Changes to a nanobody against a bacterial GIY-YIG domain-containing protein

Target sequence: MNYVYILKCVDGTLYTGWTNNLEKRLKAHSSGKGAKYTRCRLPVELVYYEVYEDKISAMKREYEIKKLKRNEKLELIKK

Starting nanobody, numbered sequentially along the chain: QVKLQESGGGLVQPGESLTLSCAVSVRDFSIYPLGWYRQAPGKQREMVASIFPNGTTNYLDSVKGRFTVSRDNTKNTVKLQMNSLKPEDTAIYYCNAYARYYGRRYNYWGQGTQVTVSS

A model of the two together, with the target as the first chain:
């Protein structure tokens, strides 16, 4: 399974990513072995995710979410 | 593939407390949003409490301050502490988990546990 997810960072900013193993990826972010962006903004919290069977659909969705304005991402998280 | 089993229901007097527990059988339990729903006779199922992986909770207005939802990612359980029970809380209580597949929410339900508060 492929996951498109949003993390809330300590500074309140939102990070969007994709992975084939969400639990493992969250541990990597929290341990400082994640992306450069999140390593400087620990702790991070999972606030949203979606599941996709195929990688291409997950990557397209990650790209779409990254283009959303902050308030649009917040509306997605609330649902 | 996702199995939920509720326990802890029963018959109590008004003002008493109960703790509901739900054992959840799933891979990656820690990433699932979890919750409790209830259905009284002749009524629709309604959300009572929910808890997201980050610990954020939501409650039905009529239970705020009386009910507390919690999760234990090491035991794969979700609990509902119900205090100051009232006859209107009488219902079958269902454990819930969900995930969004291609943007569509898919729910997993337990069989339910009966809570009866005598009038």
């Amino acid at each position: 399974m492929n996951y498109v997810y949003i993390l809330k960072c300590v500074d309140g900013t939102l990070y969007t990513g994709w992975t084939n193993n969400l639990e493992k990826r969250l541990k990597a972010h929290s341990s400082g072995k994640g992306a450069k962006y999140t390593r400087c903004r620990l702790p991070v919290e999972l606030v949203y995710y979606e599941v996709y069977e195929d990688k291409i659909s997950a990557m397209k969705r990650e790209y779409e979410i990254k283009k959303l304005k902050r308030n649009e991402k917040l509306e997605l998280i609330k649902k | 593939q996702v199995k939920l089993q509720e326990s802890g229901g029963g018959l109590v007097q008004p003002g008493e407390s109960l703790t509901l527990s739900c054992a959840v059988s799933v891979r990656d339990f820690s990433i699932y949003p979890l919750g409790w729903y209830r259905q009284a006779p002749g009524k629709q199922r309604e959300m009572v409490a929910s808890i997201f992986p980050n610990g954020t909770t939501n409650y039905l207005d009529s239970v705020k301050g009386r009910f507390t939802v919690s999760r234990d990612n090491t035991k794969n359980t979700v609990k509902l502490q119900m205090n100051s029970l009232k006859p209107e809380d009488t219902a079958i209580y269902y454990c819930n988990a969900y995930a969004r597949y291609y943007g569509r929410r898919y729910n997993y339900w337990g069989q339910g546990t009966q809570v009866t508060v005598s009038s």

All structures and binding effects here were computed rather than measured, and could be mistaken.

1. The predicted grip of the F29D/G103F candidate on the target loosened greatly. In the starting design, the first parent sequence, F29 in CDR1 had only grazed target E23, and G103 in CDR3 had grazed target Y52. The candidate had no reliable bound structure. Losing an aromatic ring or a flexible glycine could have disturbed either loop, but the two effects could not be separated.

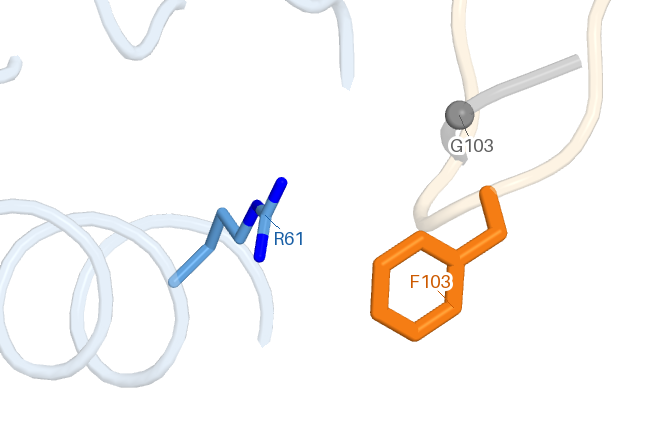
The G103F change near target R61, with the old side chain in gray, the new one in orange and target residues in blue. The close-ups each come from a single predicted structure, whose polar contacts are dashed; the text counts only contacts that most of the models share.

2. Y102R produced much weaker predicted binding. Y102 in CDR3 had formed a main-chain hydrogen bond with target V51, lain against target Y52 and E53, and hydrogen-bonded to D54 and the backbone of E53. Arginine might seem suited to these acidic neighbors, yet the candidate could not be placed with confidence. Opposite charge alone was evidently insufficient.

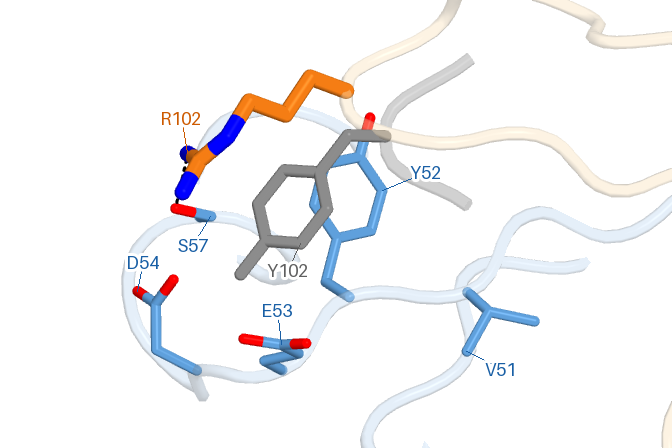
Y102R beside target V51, Y52, E53, D54 and S57.

3. The computed verdict on I31M was sharply reduced binding. I31 in CDR1 had nestled among target Y3, L22, E23 and Y49, with a backbone hydrogen bond to Y49. No dependable complex emerged with methionine. Since both residues are hydrophobic, the site probably favored the compact, branched shape of isoleucine over a longer, flexible chain.

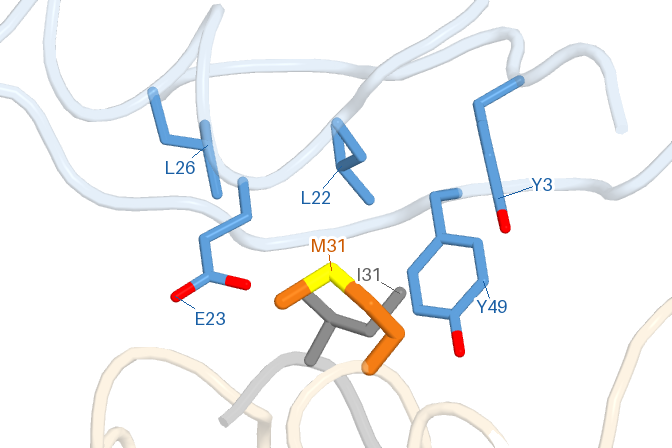
I31M among target Y3, L22, E23, L26 and Y49.

4. The model indicated that Y102A severely weakened the interface. Alanine removed the ring that had rested on target Y52 and E53, along with any side-chain capacity for hydrogen bonding, and the binding mode became uncertain. A methyl group apparently offered too little at this polar end of the target strand. The starting design remained the parent sequence.

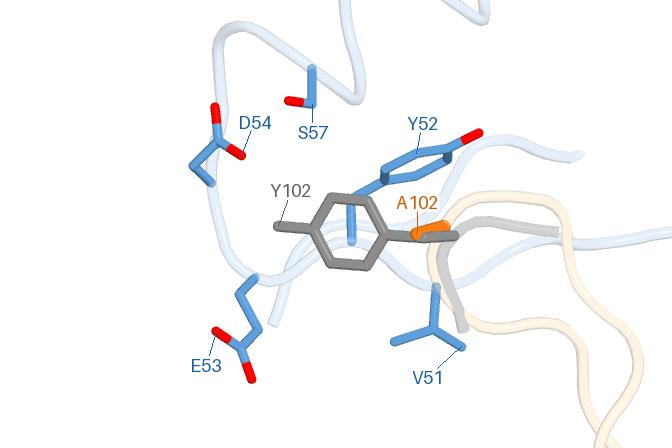
Y102A beside target V51, Y52, E53, D54 and S57.

5. The binder bearing P33L was predicted to engage the target more tightly than the parent sequence did. Proline in CDR1 had scarcely reached target Y49, whereas leucine packed against it and made a backbone hydrogen bond to it. Leucine supplies both a larger nonpolar surface and the amide hydrogen that proline lacks, and either may have helped. The binder also shifted: its I31 met target V51, F52 met Y49, and P53 met L22. Binder S30 lost its hydrogen bond to target E23, while binder D28 left an unfavorable position against that same acid. P33L was carried forward.

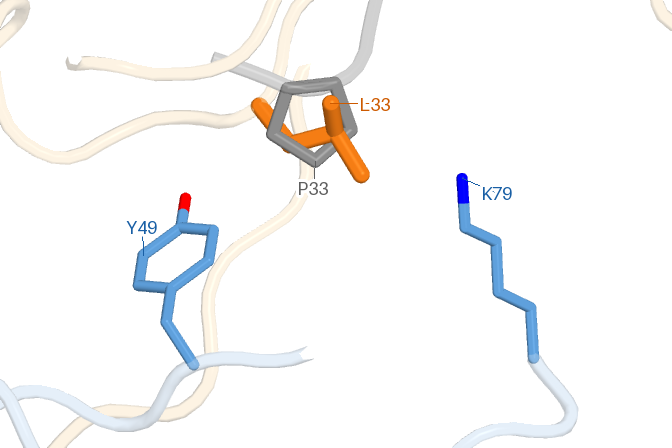
P33L with target Y49 and K79.

6. Carrying R100M/Y102R, the binder was expected to be far weaker than the new parent sequence. R100 in CDR3 had contacted target Y48 and E50 and hydrogen-bonded to Y48, and both R100 and Y102 had paired their main chains with target V51. The candidate yielded no trustworthy complex. Y102R had already been damaging alone, so little could be concluded about methionine.

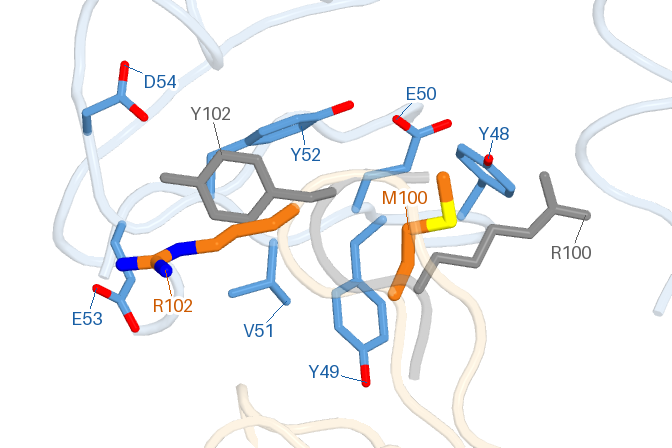
R100M/Y102R laid onto the earlier design's pose, alongside target Y48 through D54.

7. The modelled grip of the Y101L candidate loosened drastically. Y101 in CDR3 had covered target M1, V51 and E53 and hydrogen-bonded to E53. With leucine, the binder's position could not be established. The smaller, wholly nonpolar side chain may have left too little support for the loop in this particular parent sequence.

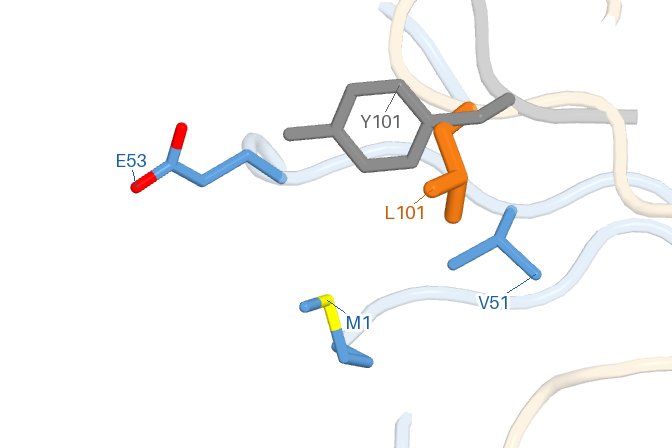
Y101L near target M1, V51 and E53.

8. S30P produced essentially unaltered predicted binding. Since the shift that accompanied P33L, this CDR1 serine had merely brushed target Y3, and proline did the same. The position appeared peripheral enough to tolerate a rigid residue without a hydroxyl. The change was not kept.

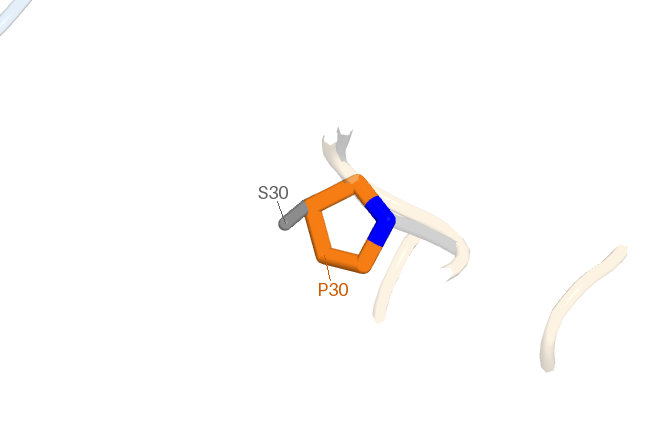
S30P, with no target residue close enough to be drawn.

9. The computed verdict on Y102D was improved binding. Aspartate preserved the main-chain pairing with target V51 and the hydrogen bond to the backbone of E53. It gave up tyrosine's packing and its bonds to target D54, and it brought a negative charge close to E53. These contacts did not explain the gain. Set beside the arginine and alanine results, it suggested that a short polar side chain could substitute for tyrosine in holding this backbone arrangement. Y102D joined P33L in the parent sequence.

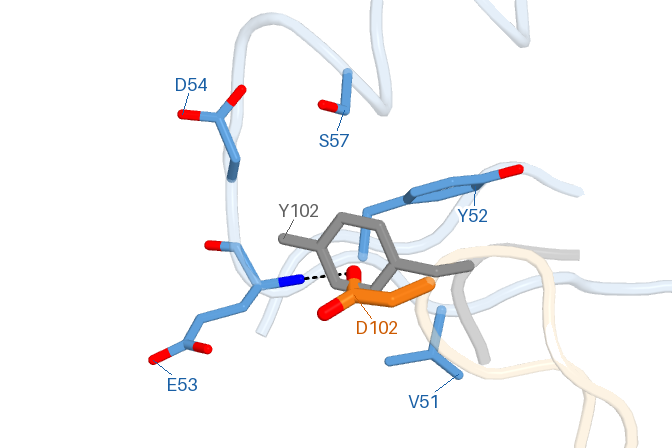
Y102D beside target V51, Y52, E53, D54 and S57.

10. The model indicated that Y101W left the interface about as strong as before. Tryptophan lay against target M1, V51 and E53, just as tyrosine had. The larger ring system found no new partner, which probably explained the lack of benefit, and the parent sequence stood.

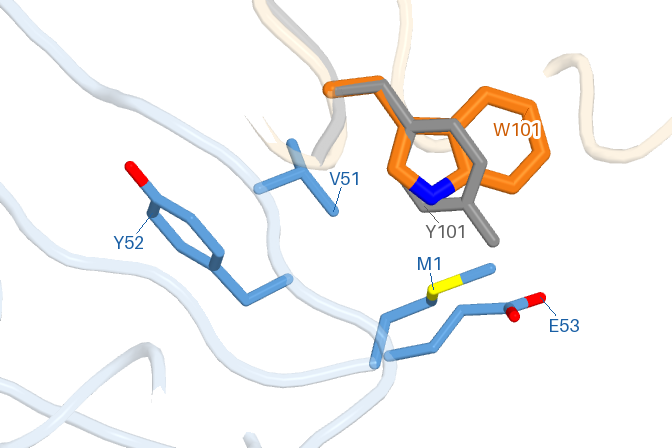
Y101W with target M1, V51, Y52 and E53.

11. The binder bearing A99V/Y101L was predicted to engage the target more tightly than the parent sequence did. In CDR3, A99 had made only glancing contact with target Y49, whereas valine packed on target V51. Leucine kept the contacts with target M1 and V51 but let go of E53. Elsewhere, binder I31 reached target M1, and binder R100 approached the similarly charged target R61. A more continuous nonpolar cluster around M1 and V51 was a plausible cause of the gain. Y101L had been very harmful in candidate 7, but it now had both V99 and D102 as neighbors, so neither the gain nor the reversal could be assigned to one change. Both changes were carried forward.

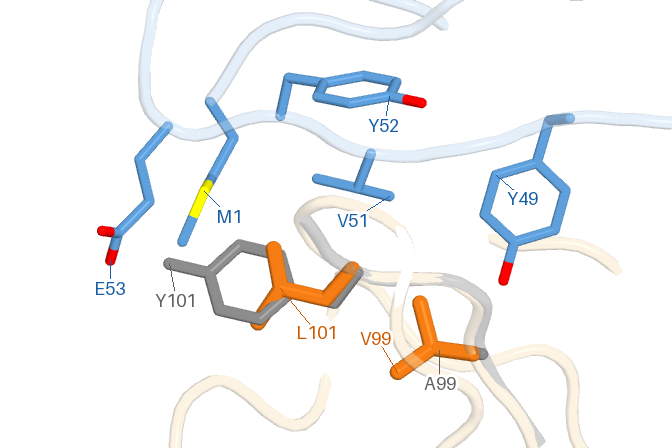
A99V/Y101L with target M1, Y49, V51, Y52 and E53.

12. Carrying R100Y/D102N, the binder was expected to be about as strong as the parent sequence. Tyrosine retained arginine's packing on target E50 and its main-chain bond with V51, without a positive charge near R61. Asparagine retained aspartate's backbone bonds and replaced the like-charge pairing with target E53 by a hydrogen bond. Removing both apparent repulsions brought no net gain, which suggested that the preserved backbone bonds mattered more. Neither change was adopted.

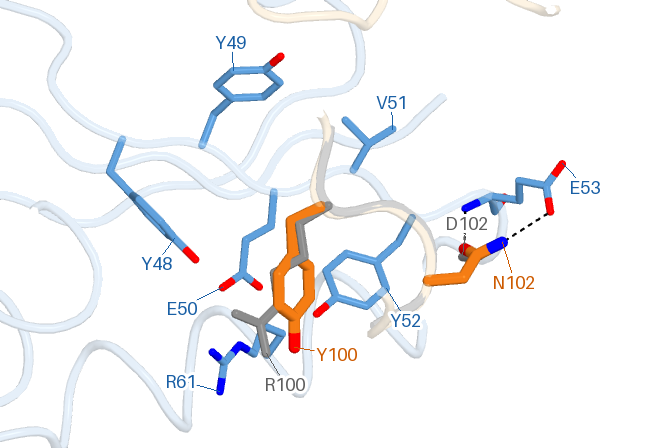
R100Y/D102N alongside target Y48 through E53 and R61.

13. The predicted grip of the Y98N candidate neither tightened nor loosened. Both residues at this CDR3 position stayed at the fringe of target Y49. Binder V99 gained contact with Y49, and binder R100 drew away from target R61, to no overall effect. The ring at position 98 seemed to contribute little, and the parent sequence was retained.

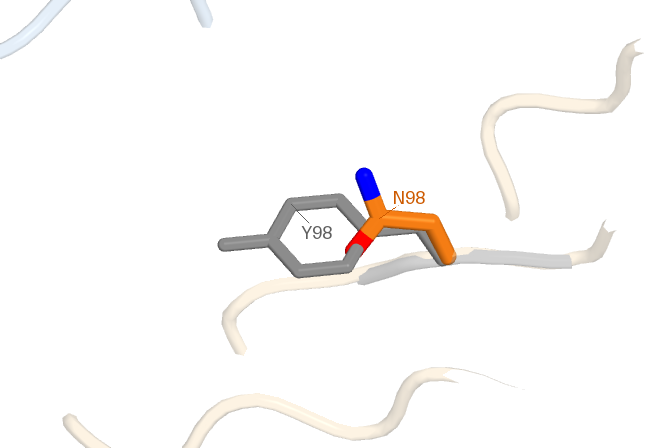
Y98N, with no target residue near enough to appear.

14. F52Y/D102N produced much the same predicted binding as the parent sequence. Binder F52 in CDR2 had rested on target L46, V47 and Y49. Tyrosine stayed on L46 and Y49 and traded packing on V47 for a hydrogen bond to its backbone. N102 again kept the backbone bonds and hydrogen-bonded to target E53. New hydrogen bonds on a protein surface displace bonds to water, which may be why these added nothing. The changes were not kept.

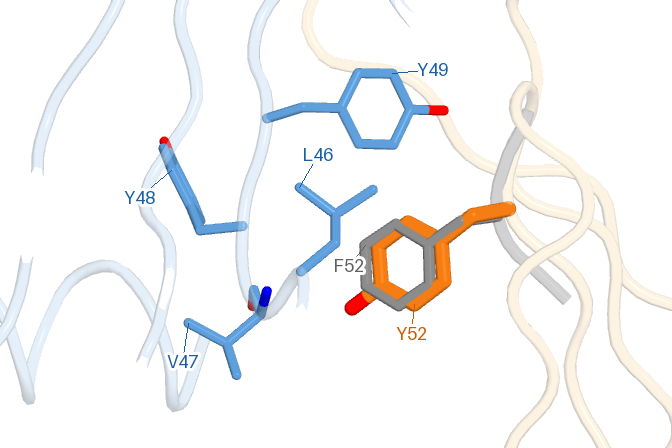
F52Y beside target L46, V47, Y48 and Y49.

15. The computed verdict on F52I was reduced binding. Isoleucine reached target L46 but lost phenylalanine's contacts with V47 and Y49. Binder N54 also came away from target L22, and the separation of binder R100 from target R61 did not compensate. Together with candidate 14, this suggested that an aromatic ring was needed to span this stretch of target strand. F52 was retained.

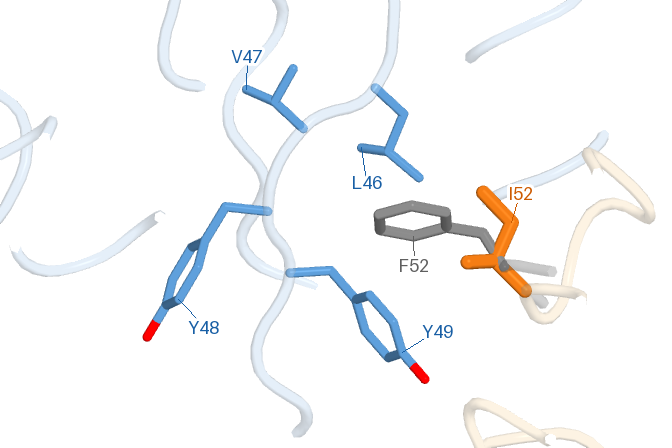
F52I beside target L46, V47, Y48 and Y49.

16. The model indicated that R100K left the strength of the interface intact. Lysine kept the packing on target E50 and the main-chain bond with V51, and it added a salt bridge to E50. It remained near the positive target R61, which may have offset that attraction. The parent sequence kept its arginine.

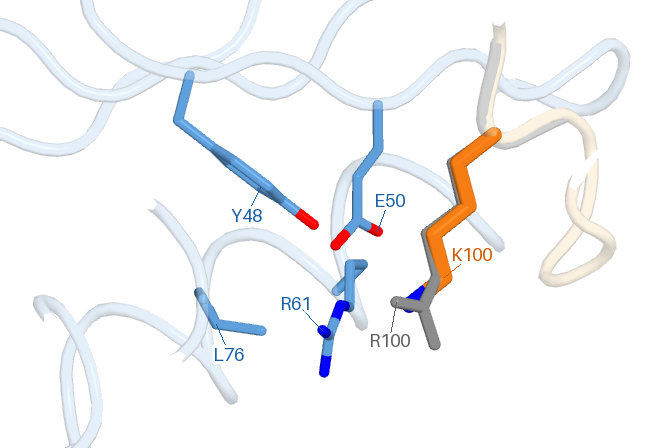
R100K among target Y48, E50, R61 and L76.

17. The binder bearing N58L was predicted to engage the target less tightly than the parent sequence did. Asparagine and leucine at this CDR2 position both lay at the very limit of contact with target E45, so the contacts did not account for the loss. A nonpolar side chain may simply have been ill suited to a site near an acid. The change was discarded.

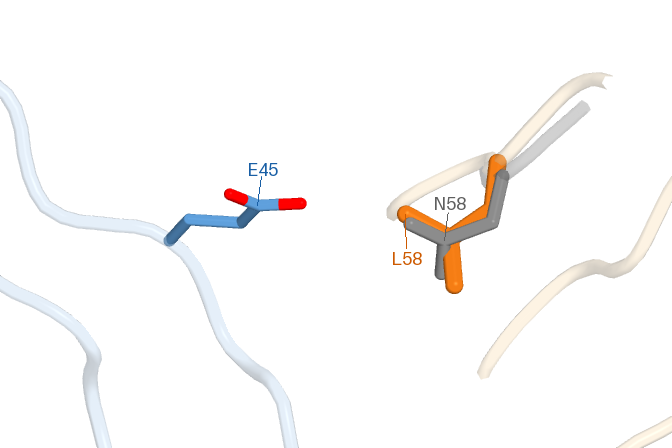
N58L near target E45.

The best design was candidate 11, which carried P33L/A99V/Y101L/Y102D. It had a confidently modelled interface and was predicted to bind far better than the starting nanobody.

Final sequence: QVKLQESGGGLVQPGESLTLSCAVSVRDFSIYLLGWYRQAPGKQREMVASIFPNGTTNYLDSVKGRFTVSRDNTKNTVKLQMNSLKPEDTAIYYCNAYVRLDGRRYNYWGQGTQVTVSS

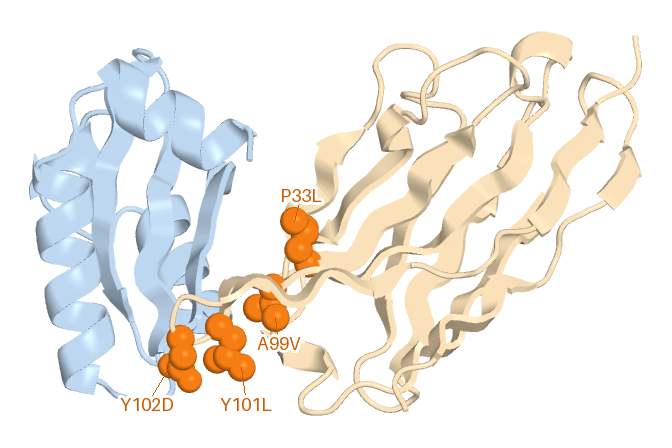
The final complex, with the target in pale blue, the binder in pale orange and the side chains that differ from the start as orange spheres.

The predictions favored a binder that paired its main chain with target V51, through positions 100 and 102, and covered the neighboring nonpolar surface. That cover came from branched isoleucine at binder position 31, leucine at 33 and an aromatic ring at 52, centered on target Y49 and V51, while binder P53 and N54 met the target helix at L22. Valine at 99 and leucine at 101 were favored together, against target V51 and M1, in a binder that already had D102. Position 102 did better with aspartate than with tyrosine, and it accepted asparagine alongside other changes. Position 100 tolerated lysine and, with N102, tyrosine, while positions 30 and 98 were indifferent to the changes tried.

The predictions disfavored methionine at 31, isoleucine at 52, leucine at 58, arginine or alanine at 102, the F29D/G103F pair, and Y101L without its later neighbors. Throughout, nonpolar fit and backbone pairing were better guides to predicted binding than charge matching or extra side-chain hydrogen bonds.